The target is the ferredoxin subunit of the Bradyrhizobium naphthalene 1,2-dioxygenase system.

Target sequence: MTDQGTWHDAAALSALSEGEPYGIEIGHHHIALYRVGNEYYATSNICTHAEALLSDGMLDGCEIECPLHMGRFDIRTGEALSSPVEIDIQTYPVRAAGDRLEVCLPA

Starting antibody Fv, numbered sequentially along each chain: VH: QVQLVESGGGVVQPGRSLRLSCAASGFTFIYYSLHWVRQTTGKGLEWVAIIRSDGGEKYYADSVKGRLTISRDNSKNTLYLQMNSLRVEDTALYYCARKDYSRSPSEYPRFIWGQGTMVTVSS VL: DIQMTQSPSTLSASVGDRVTITCRASQSISKFLAWYQQKPGKAPNLLIYKTSRLQSGVPSRFSGSGSGTEFTLTISSLQPDDFATYYCQQHHDLYTFGQGTRVEIK

Co-folded model of the target and the binder:
């Protein structure tokens, strides 16, 4: 969000393994980070259907599955893709800065 | 570039068995679920089975449960479909498929299809 | 499995016609319904997902509506490129395709 967001340091790129979601906290934000090939993504780490961490879920390509109820989201857009999730998950812009990944969060 | 190449189709009699293979390349195989989908002239598209990326969970369409078995060998980047007790209605072009995330993020992920391998079950 | 039934099986229409295809699910699938277009010898092309959301690059003459068990694909003014076979597909629980609707030139 270029007009309402601030870039924050999130993780070392070396901490992100392909196909393995990685959970972090920045202030009050709970964030899941993902690596798929050479691309990086970030979403809220809190499933919109139930209080579960997406970083504990299974990443299948660009689809993250909530560990409690198996609802799935597209990590690129946040779109809810299957039941029981109905509400899209928040996504955040990311960028590489040297050997670090940064995430853009609202104030 | 993602490539999926099916093989192993042929003509078989009802009640017999056949094993299909799908050779995959151009992506990190172990991080993707893989599907079999088939298509007939009369019934159109039919989703057949999925195997999860870790190989642990498998799901099947009701029409094939107990007769077809999906499996994968992650060391060979190969997906399989073991087809037993074949019936005439299993005659179809069989596709190996994976979700495509390489297009614009604004696009819903769709299936990437192989070329298909033809299975004909006839007396 | 969730069964998807399309109607009609074949539809004859002229360029400029409003075309409506319906899809009925054997149980509620909420809004998780997609529409595909397929031309002979080509892979199916996704038009709409989650009932009404147009895939990028799909012309606005395509629209979708419905919920629960009944869904509709509408082509507001049929064009020559729209003569094809259309499939609905639920993505609520795994995947099931409808049997297809062939849209033919009248």
């Amino acid at each position: 969000m270029t007009d309402q967001g601030t870039w924050h340091d999130a993780a070392a790129l070396s901490a992100l393994s392909e196909g393995e979601p990685y959970g972090i906290e920045i202030g009050h934000h709970h964030i899941a980070l993902y690596r798929v090939g050479n691309e990086y993504y970030a979403t809220s780490n809190i499933c919109t259907h139930a209080e579960a961490l997406l970083s504990d879920g299974m990443l299948d390509g660009c689809e993250i599955e909530c560990p409690l109820h198996m609802g799935r989201f597209d990590i690129r857009t946040g779109e809810a893709l299957s039941s029981p999730v109905e509400i899209d998950i928040q996504t955040y812009p990311v960028r590489a800065a040297g050997d670090r990944l940064e995430v853009c969060l609202p104030a | 570039q993602v490539q999926l190449v099916e093989s192993g189709g042929g003509v078989v009699q009802p009640g017999r068995s056949l094993r299909l293979s799908c050779a995959a390349s151009g992506f990190t195989f172990i991080y993707y679920s893989l599907h079999w989908v088939r298509q007939t002239t009369g019934k159109g598209l039919e989703w057949v089975a999925i195997i999860r990326s870790d190989g642990g969970e498998k799901y099947y369409a009701d029409s094939v449960k107990g007769r077809l078995t999906i499996s994968r060998d992650n060391s060979k980047n190969t997906l399989y479909l073991q087809m037993n007790s074949l019936r005439v209605e299993d005659t179809a072009l069989y596709y190996c498929a994976r979700k495509d995330y390489s297009r614009s993020p604004s696009e819903y992920p769709r299936f990437i299809w192989g070329q298909g391998t033809m299975v004909t079950v006839s007396s | 499995d969730i069964q998807m039934t399309q109607s009609p099986s074949t539809l004859s229409a002229s360029v400029g016609d409003r075309v409506t295809i319906t899809c009925r699910a054997s149980q509620s699938i909420s809004k998780f319904l997609a529409w595909y277009q397929q031309k002979p010898g080509k892979a199916p092309n996704l038009l709409i997902y989650k009932t009404s959301r147009l895939q990028s690059g799909v012309p606005s003459r395509f629209s979708g509506s419905g919920s629960g068990t009944e869904f509709t694909l509408t082509i507001s003014s049929l064009q020559p490129d729209d003569f094809a076979t259309y499939y609905c597909q639920q993505h609520h629980d795994l995947y099931t395709f409808g049997q297809g609707t062939r849209v033919e030139i009248k």

All structures and binding outcomes here come from computation, not experiment.

The first mutant, heavy Y31F in CDR-H1, ranks higher than the starting design. The start cannot be placed reliably on the target, whereas heavy F31 rests against target E18 and G19 and makes a backbone-to-backbone hydrogen bond with target G61. With no earlier pose to compare, we cannot see why removing the hydroxyl helps. This mutant becomes the baseline.

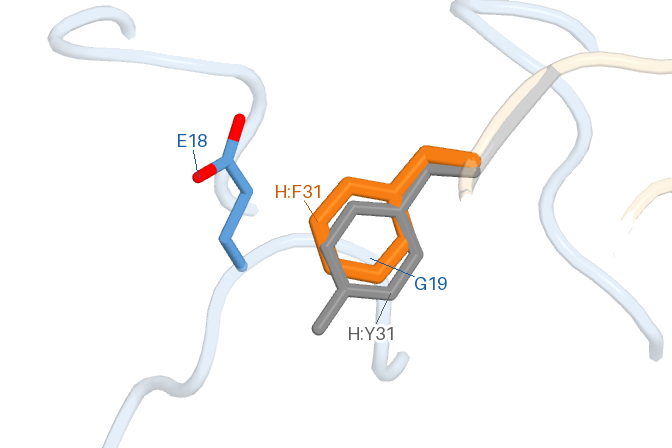
Heavy Y31F beside target E18 and G19, with the old side chain gray, the new one orange and target residues blue. Here and below, any dashes link polar atoms that lie close in one sampled model; the text counts only contacts that most of the models share.

Heavy K99N, in CDR-H3, is predicted to diminish binding sharply. The lysine forms a salt bridge with target E63, although it also lies near the positive target R72. With asparagine, the complex has no dependable pose, suggesting that the charge pair is worth more than the nearby repulsion costs. The lysine stays.

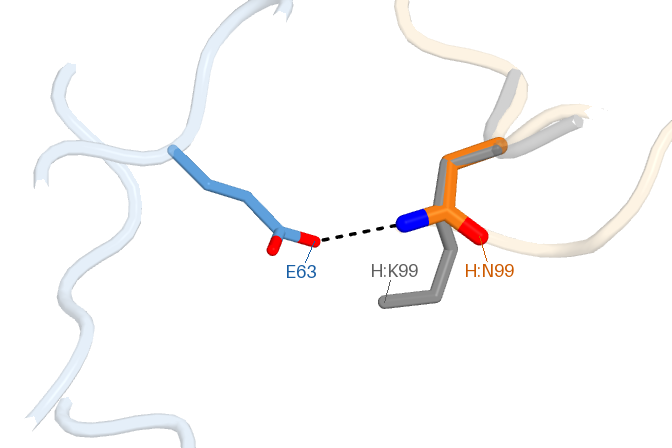
Heavy K99N with target E63.

Combining heavy S33N in CDR-H1 with heavy P109H in CDR-H3 gives a mutant that ranks far lower. Heavy S33 hydrogen-bonds to target D60 through both backbone and side chain, while heavy P109 only grazes target E63, D74 and R76. After the replacements, the model cannot settle on a binding mode. Either larger side chain might crowd the interface, and neither is kept.

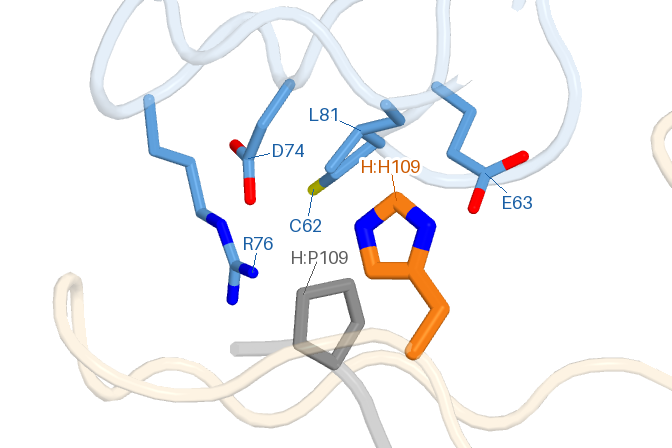
Heavy P109H among target C62, E63, D74, R76 and L81.

Light H91Q, in CDR-L3, is predicted to be harmless but brings no gain. The histidine hydrogen-bonds to the backbone of target L81; glutamine merely brushes target L81 and S82. Heavy Y101 also loses its bond to the target D60 backbone, and light Y49 lets go of target E79. These interactions seem dispensable in this setting, and the baseline is unchanged.

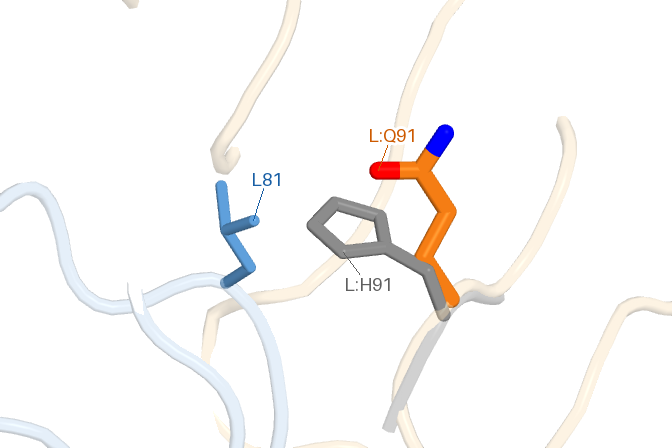
Light H91Q next to target L81.

With heavy S53I in CDR-H2 and heavy S102G in CDR-H3, the antibody is expected to be a much stronger binder. Heavy S53 hardly reaches target M58 and L59, but isoleucine packs against M58 and D60 on that target strand, plausibly burying more nonpolar surface. Heavy position 102 has no persistent target contact before or after, though glycine may let the loop adopt a different shape. Nearby, the heavy S104 backbone gains a hydrogen bond to target R76, heavy Y108 shifts from target L81 to E79, and heavy P109 settles onto target L81. Light Y49 loses its contacts with target E79. We cannot divide the credit between the replacements, and both enter the baseline.

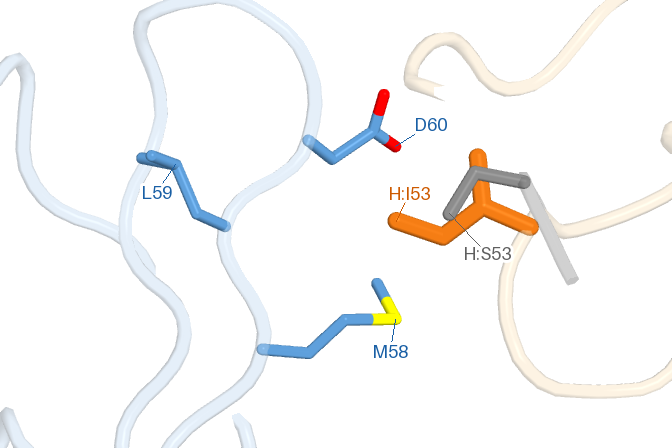
Heavy S53I alongside target M58, L59 and D60.

Heavy I53L leaves the ranking about where it is. Leucine lies against target M58 and D60 just as isoleucine does, so this spot appears indifferent to where an aliphatic side chain of this size branches. The baseline retains isoleucine.

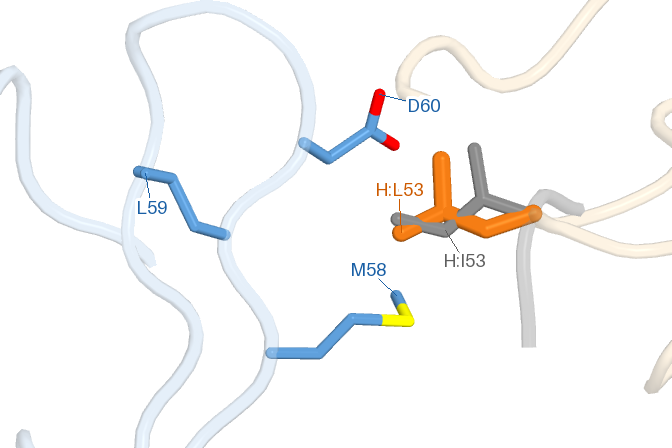
Heavy I53L with target M58, L59 and D60.

In CDR-H3, heavy Y101M is predicted to be very harmful. The tyrosine spreads across target G61, C62, E63 and R76 and hydrogen-bonds to E63. Methionine preserves the backbone bond to target R76 and touches target C62, E63, D74 and R76, but gives up the G61 contact and the bond to E63. A flexible nonpolar chain apparently cannot stand in for a flat ring with a polar tip, so the tyrosine remains.

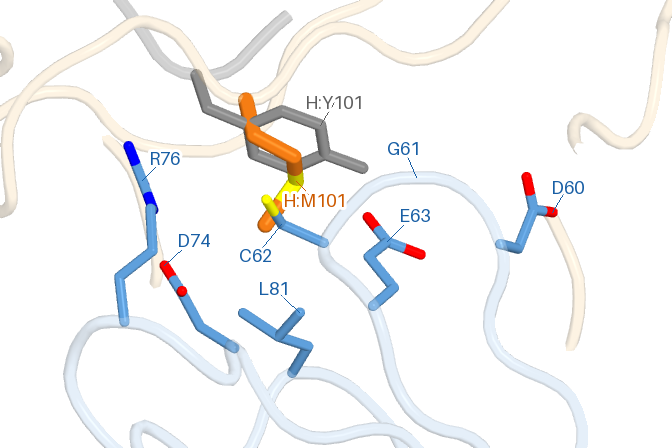
Heavy Y101M amid target residues including G61, C62, E63, D74 and R76.

The mutant carrying heavy F31G and, in CDR-L3, light H92Y ranks far below the baseline. Glycine keeps the backbone bond with target G61 but has no ring to cover target E18 and G19, although heavy T28 now leans on E18. Light Y92 still packs against target S83 and bonds to it through the backbone, but the histidine's side-chain bond is gone, as is the contact between light F32 and target S83. Losing the phenyl ring is a plausible cause, though the light replacement may contribute. Both are dropped.

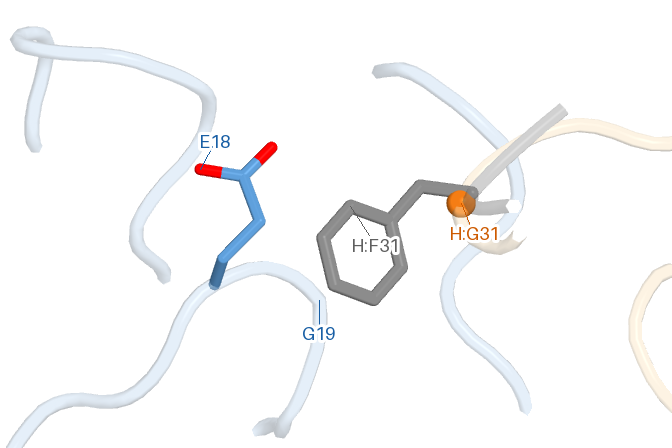
Heavy F31G near target E18 and G19.

Heavy S33R is expected to make a far weaker binder. The serine's hydrogen bonds to target D60 give way to a complex with no reliable arrangement. Arginine might look like a natural partner for aspartate, but it is probably too long for a position whose backbone already reaches that acid. The serine is retained.

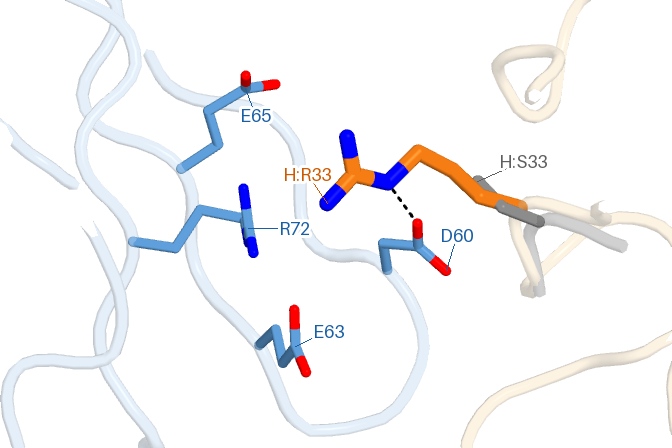
Heavy S33R with target D60, E63, E65 and R72.

Heavy K99N, now made on the current baseline, again ranks much lower. This time there is a pose to inspect: asparagine hydrogen-bonds to target E63 where lysine forms a salt bridge. Since a neutral contact does not preserve the ranking, the positive charge itself probably matters, and lysine stays.

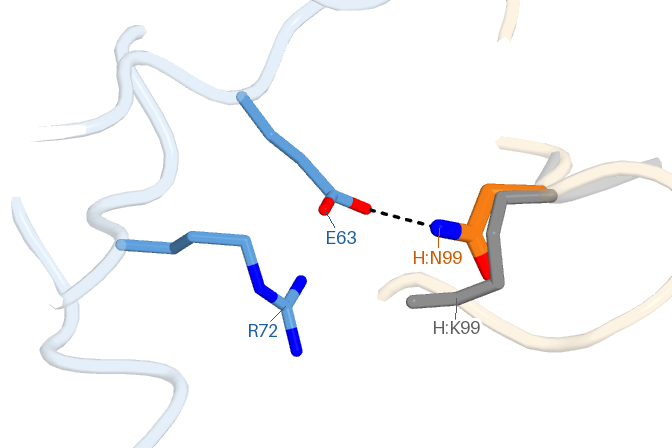
Heavy K99N beside target E63 and R72.

For heavy S33G, the prediction is a large loss of binding. The backbone bond to target D60 survives, but the side-chain bond disappears with the hydroxyl, and glycine may also loosen the loop. Taken with the arginine result, this suggests a need for a side chain that is both small and able to hydrogen-bond. The baseline stands.

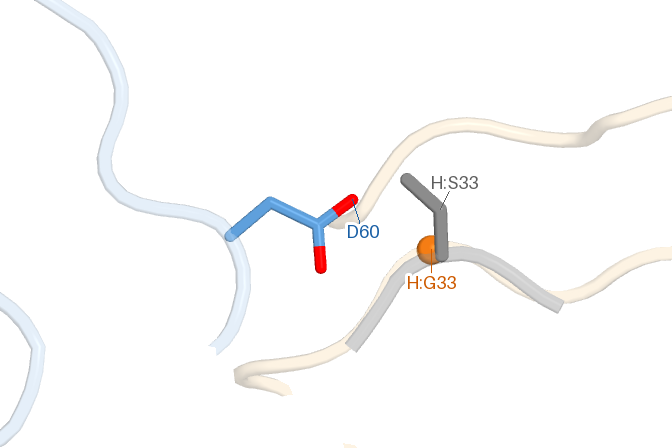
Heavy S33G with target D60.

Together, heavy T28K in CDR-H1 and light R53K in CDR-L2 are predicted to boost binding. Heavy T28 only skims target E18, whereas lysine lies along it and forms a salt bridge. Light K53 keeps the arginine's salt bridge to target E79 and adds packing there, while heavy Y108 eases away from that glutamate. The new charge pair is an attractive explanation, but neither replacement is tested alone. Both are carried into the baseline.

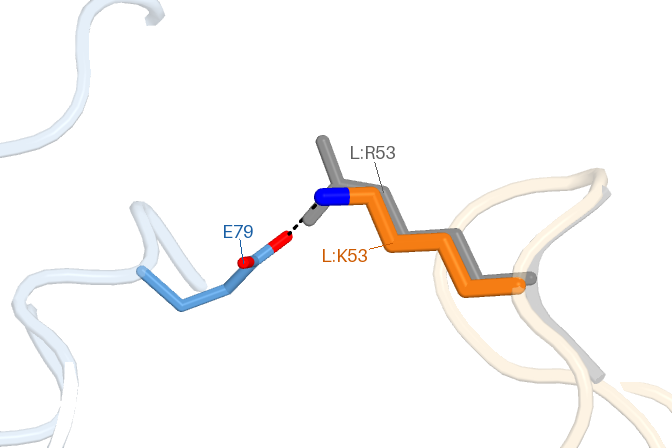
Light R53K next to target E79.

Heavy Y32S, in CDR-H1, ranks far lower and is set aside. The tyrosine sits against target G61, while serine makes only glancing contact with target D60. Heavy K99 also replaces heavy R52 as the positive charge close to target R72. A glycine leaves its backbone open for a ring to cover, and serine is probably too short to do so.

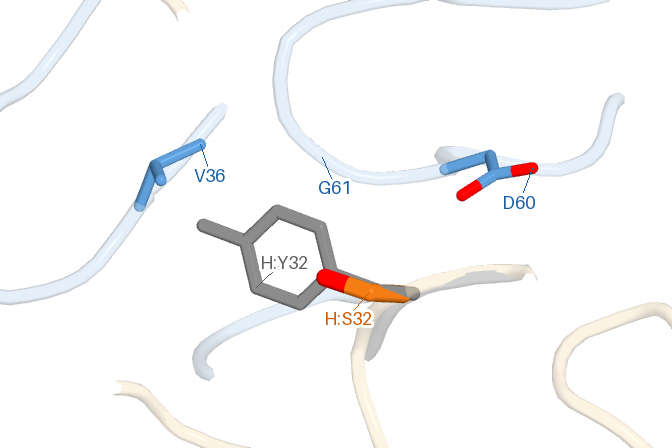
Heavy Y32S with target V36, D60 and G61.

Light S30G, in CDR-L1, is predicted to leave binding essentially unchanged. The serine's hydrogen bond to target E86 is lost, and glycine makes no lasting contact in its place. That bond seems to contribute little, perhaps because water serves the glutamate equally well. The baseline keeps serine.

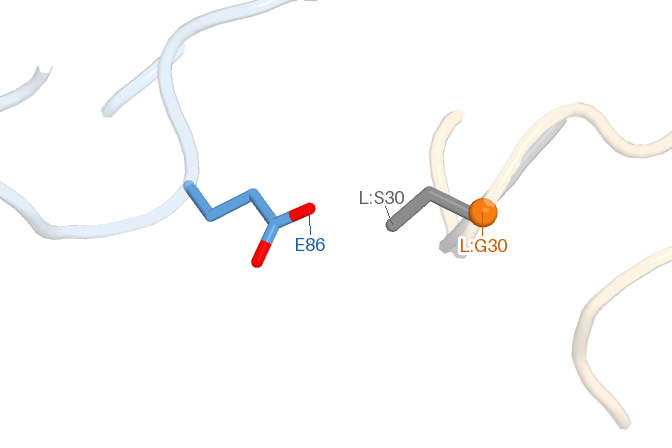
Light S30G near target E86.

Pairing heavy Y101D with heavy Y108A in CDR-H3 is predicted to diminish binding greatly. Aspartate retains only the packing against target C62 and the backbone bond to target R76. It loses the tyrosine's broader coverage and its hydrogen bonds to target E63 and the D60 and C62 backbone, and it brings negative charge to an acidic patch. Heavy Y108 has just faint contact with target R76 and E79, which alanine reduces to R76. The surroundings shift too: heavy P105 meets target R76, heavy P109 moves from target L81 to E63, and light Y49 leaves target L81. Given the methionine result, heavy position 101 is the likelier culprit, though this pair cannot prove it. Neither replacement is adopted.

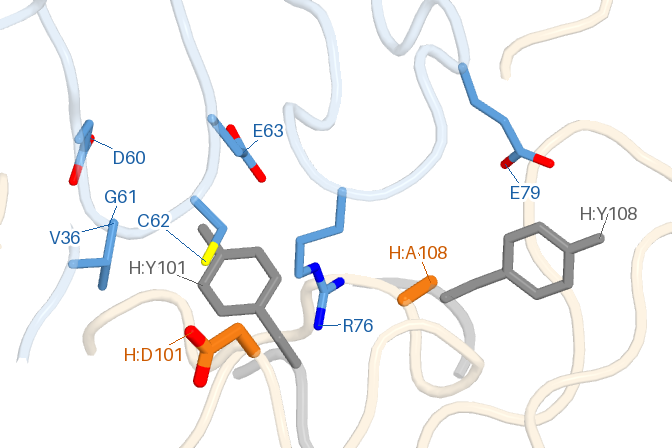
Heavy Y101D and heavy Y108A among target residues including D60, G61, C62, E63, R76 and E79.

Heavy Y32F with light F32L, in CDR-L1, yields what is expected to be a weaker binder. Heavy F32 still covers target G61, while light L32 holds target L81 and S82 but no longer reaches S83. Light S30 loses its bond to target E86, light Y95 gains one to target R72, and heavy K99 takes the place of heavy R52 near that arginine. Reduced coverage of the target loop may explain the decline, but the missing heavy-chain hydroxyl could also matter. The baseline is kept.

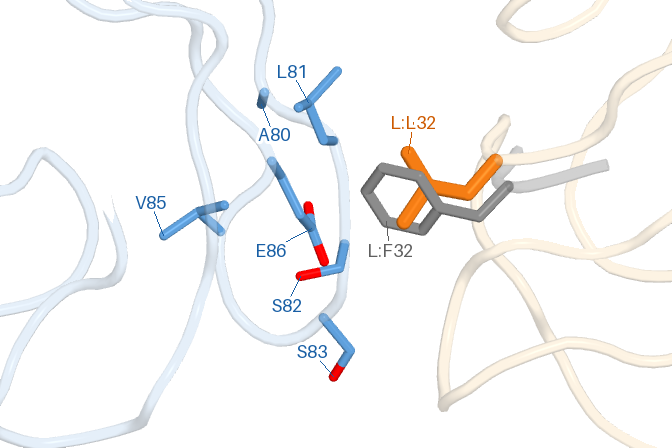
Light F32L with target A80, L81, S82, S83, V85 and E86.

The best design overall carries heavy T28K, Y31F, S53I and S102G together with light R53K. It ranks far higher than the start, and its interface is predicted with confidence.

Final sequence: VH: QVQLVESGGGVVQPGRSLRLSCAASGFKFIFYSLHWVRQTTGKGLEWVAIIRIDGGEKYYADSVKGRLTISRDNSKNTLYLQMNSLRVEDTALYYCARKDYGRSPSEYPRFIWGQGTMVTVSS VL: DIQMTQSPSTLSASVGDRVTITCRASQSISKFLAWYQQKPGKAPNLLIYKTSKLQSGVPSRFSGSGSGTEFTLTISSLQPDDFATYYCQQHHDLYTFGQGTRVEIK

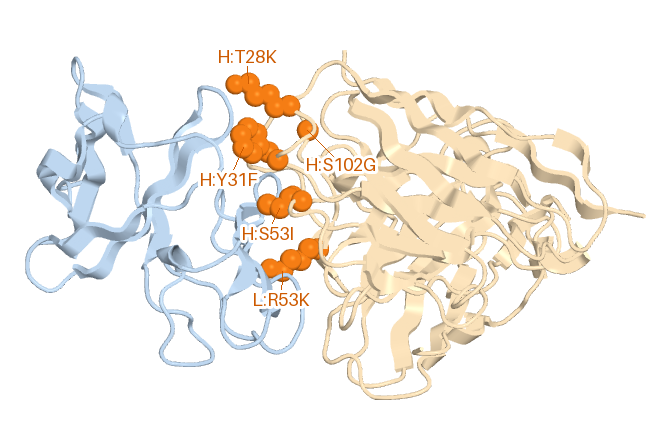
The whole final complex, with the target pale blue, the binder pale orange and side chains that differ from the start as orange spheres.

The predictions favor a binder that fits closely around target D60 to E63. That means a small hydroxyl at heavy 33 for target D60, a positive charge at heavy 99 for target E63, tyrosine at heavy 101, and a ring at heavy 32 over target G61. Beside this core, they favor phenylalanine at heavy 31 against target E18 and G19, and either isoleucine or leucine at heavy 53 against target M58, in the company of glycine at heavy 102.

Farther out, lysines at heavy 28 and light 53 are jointly favored opposite target E18 and E79. Light F32 and H92 along the target L81 to S83 loop look worth keeping, although that evidence comes only from paired replacements. The hydrogen bonds from light S30 and H91 each appear optional. What the predictions discourage is neutralizing heavy K99, making heavy S33 bulky or stripping its hydroxyl, and trading the interface's aromatic rings for small, flexible or acidic side chains.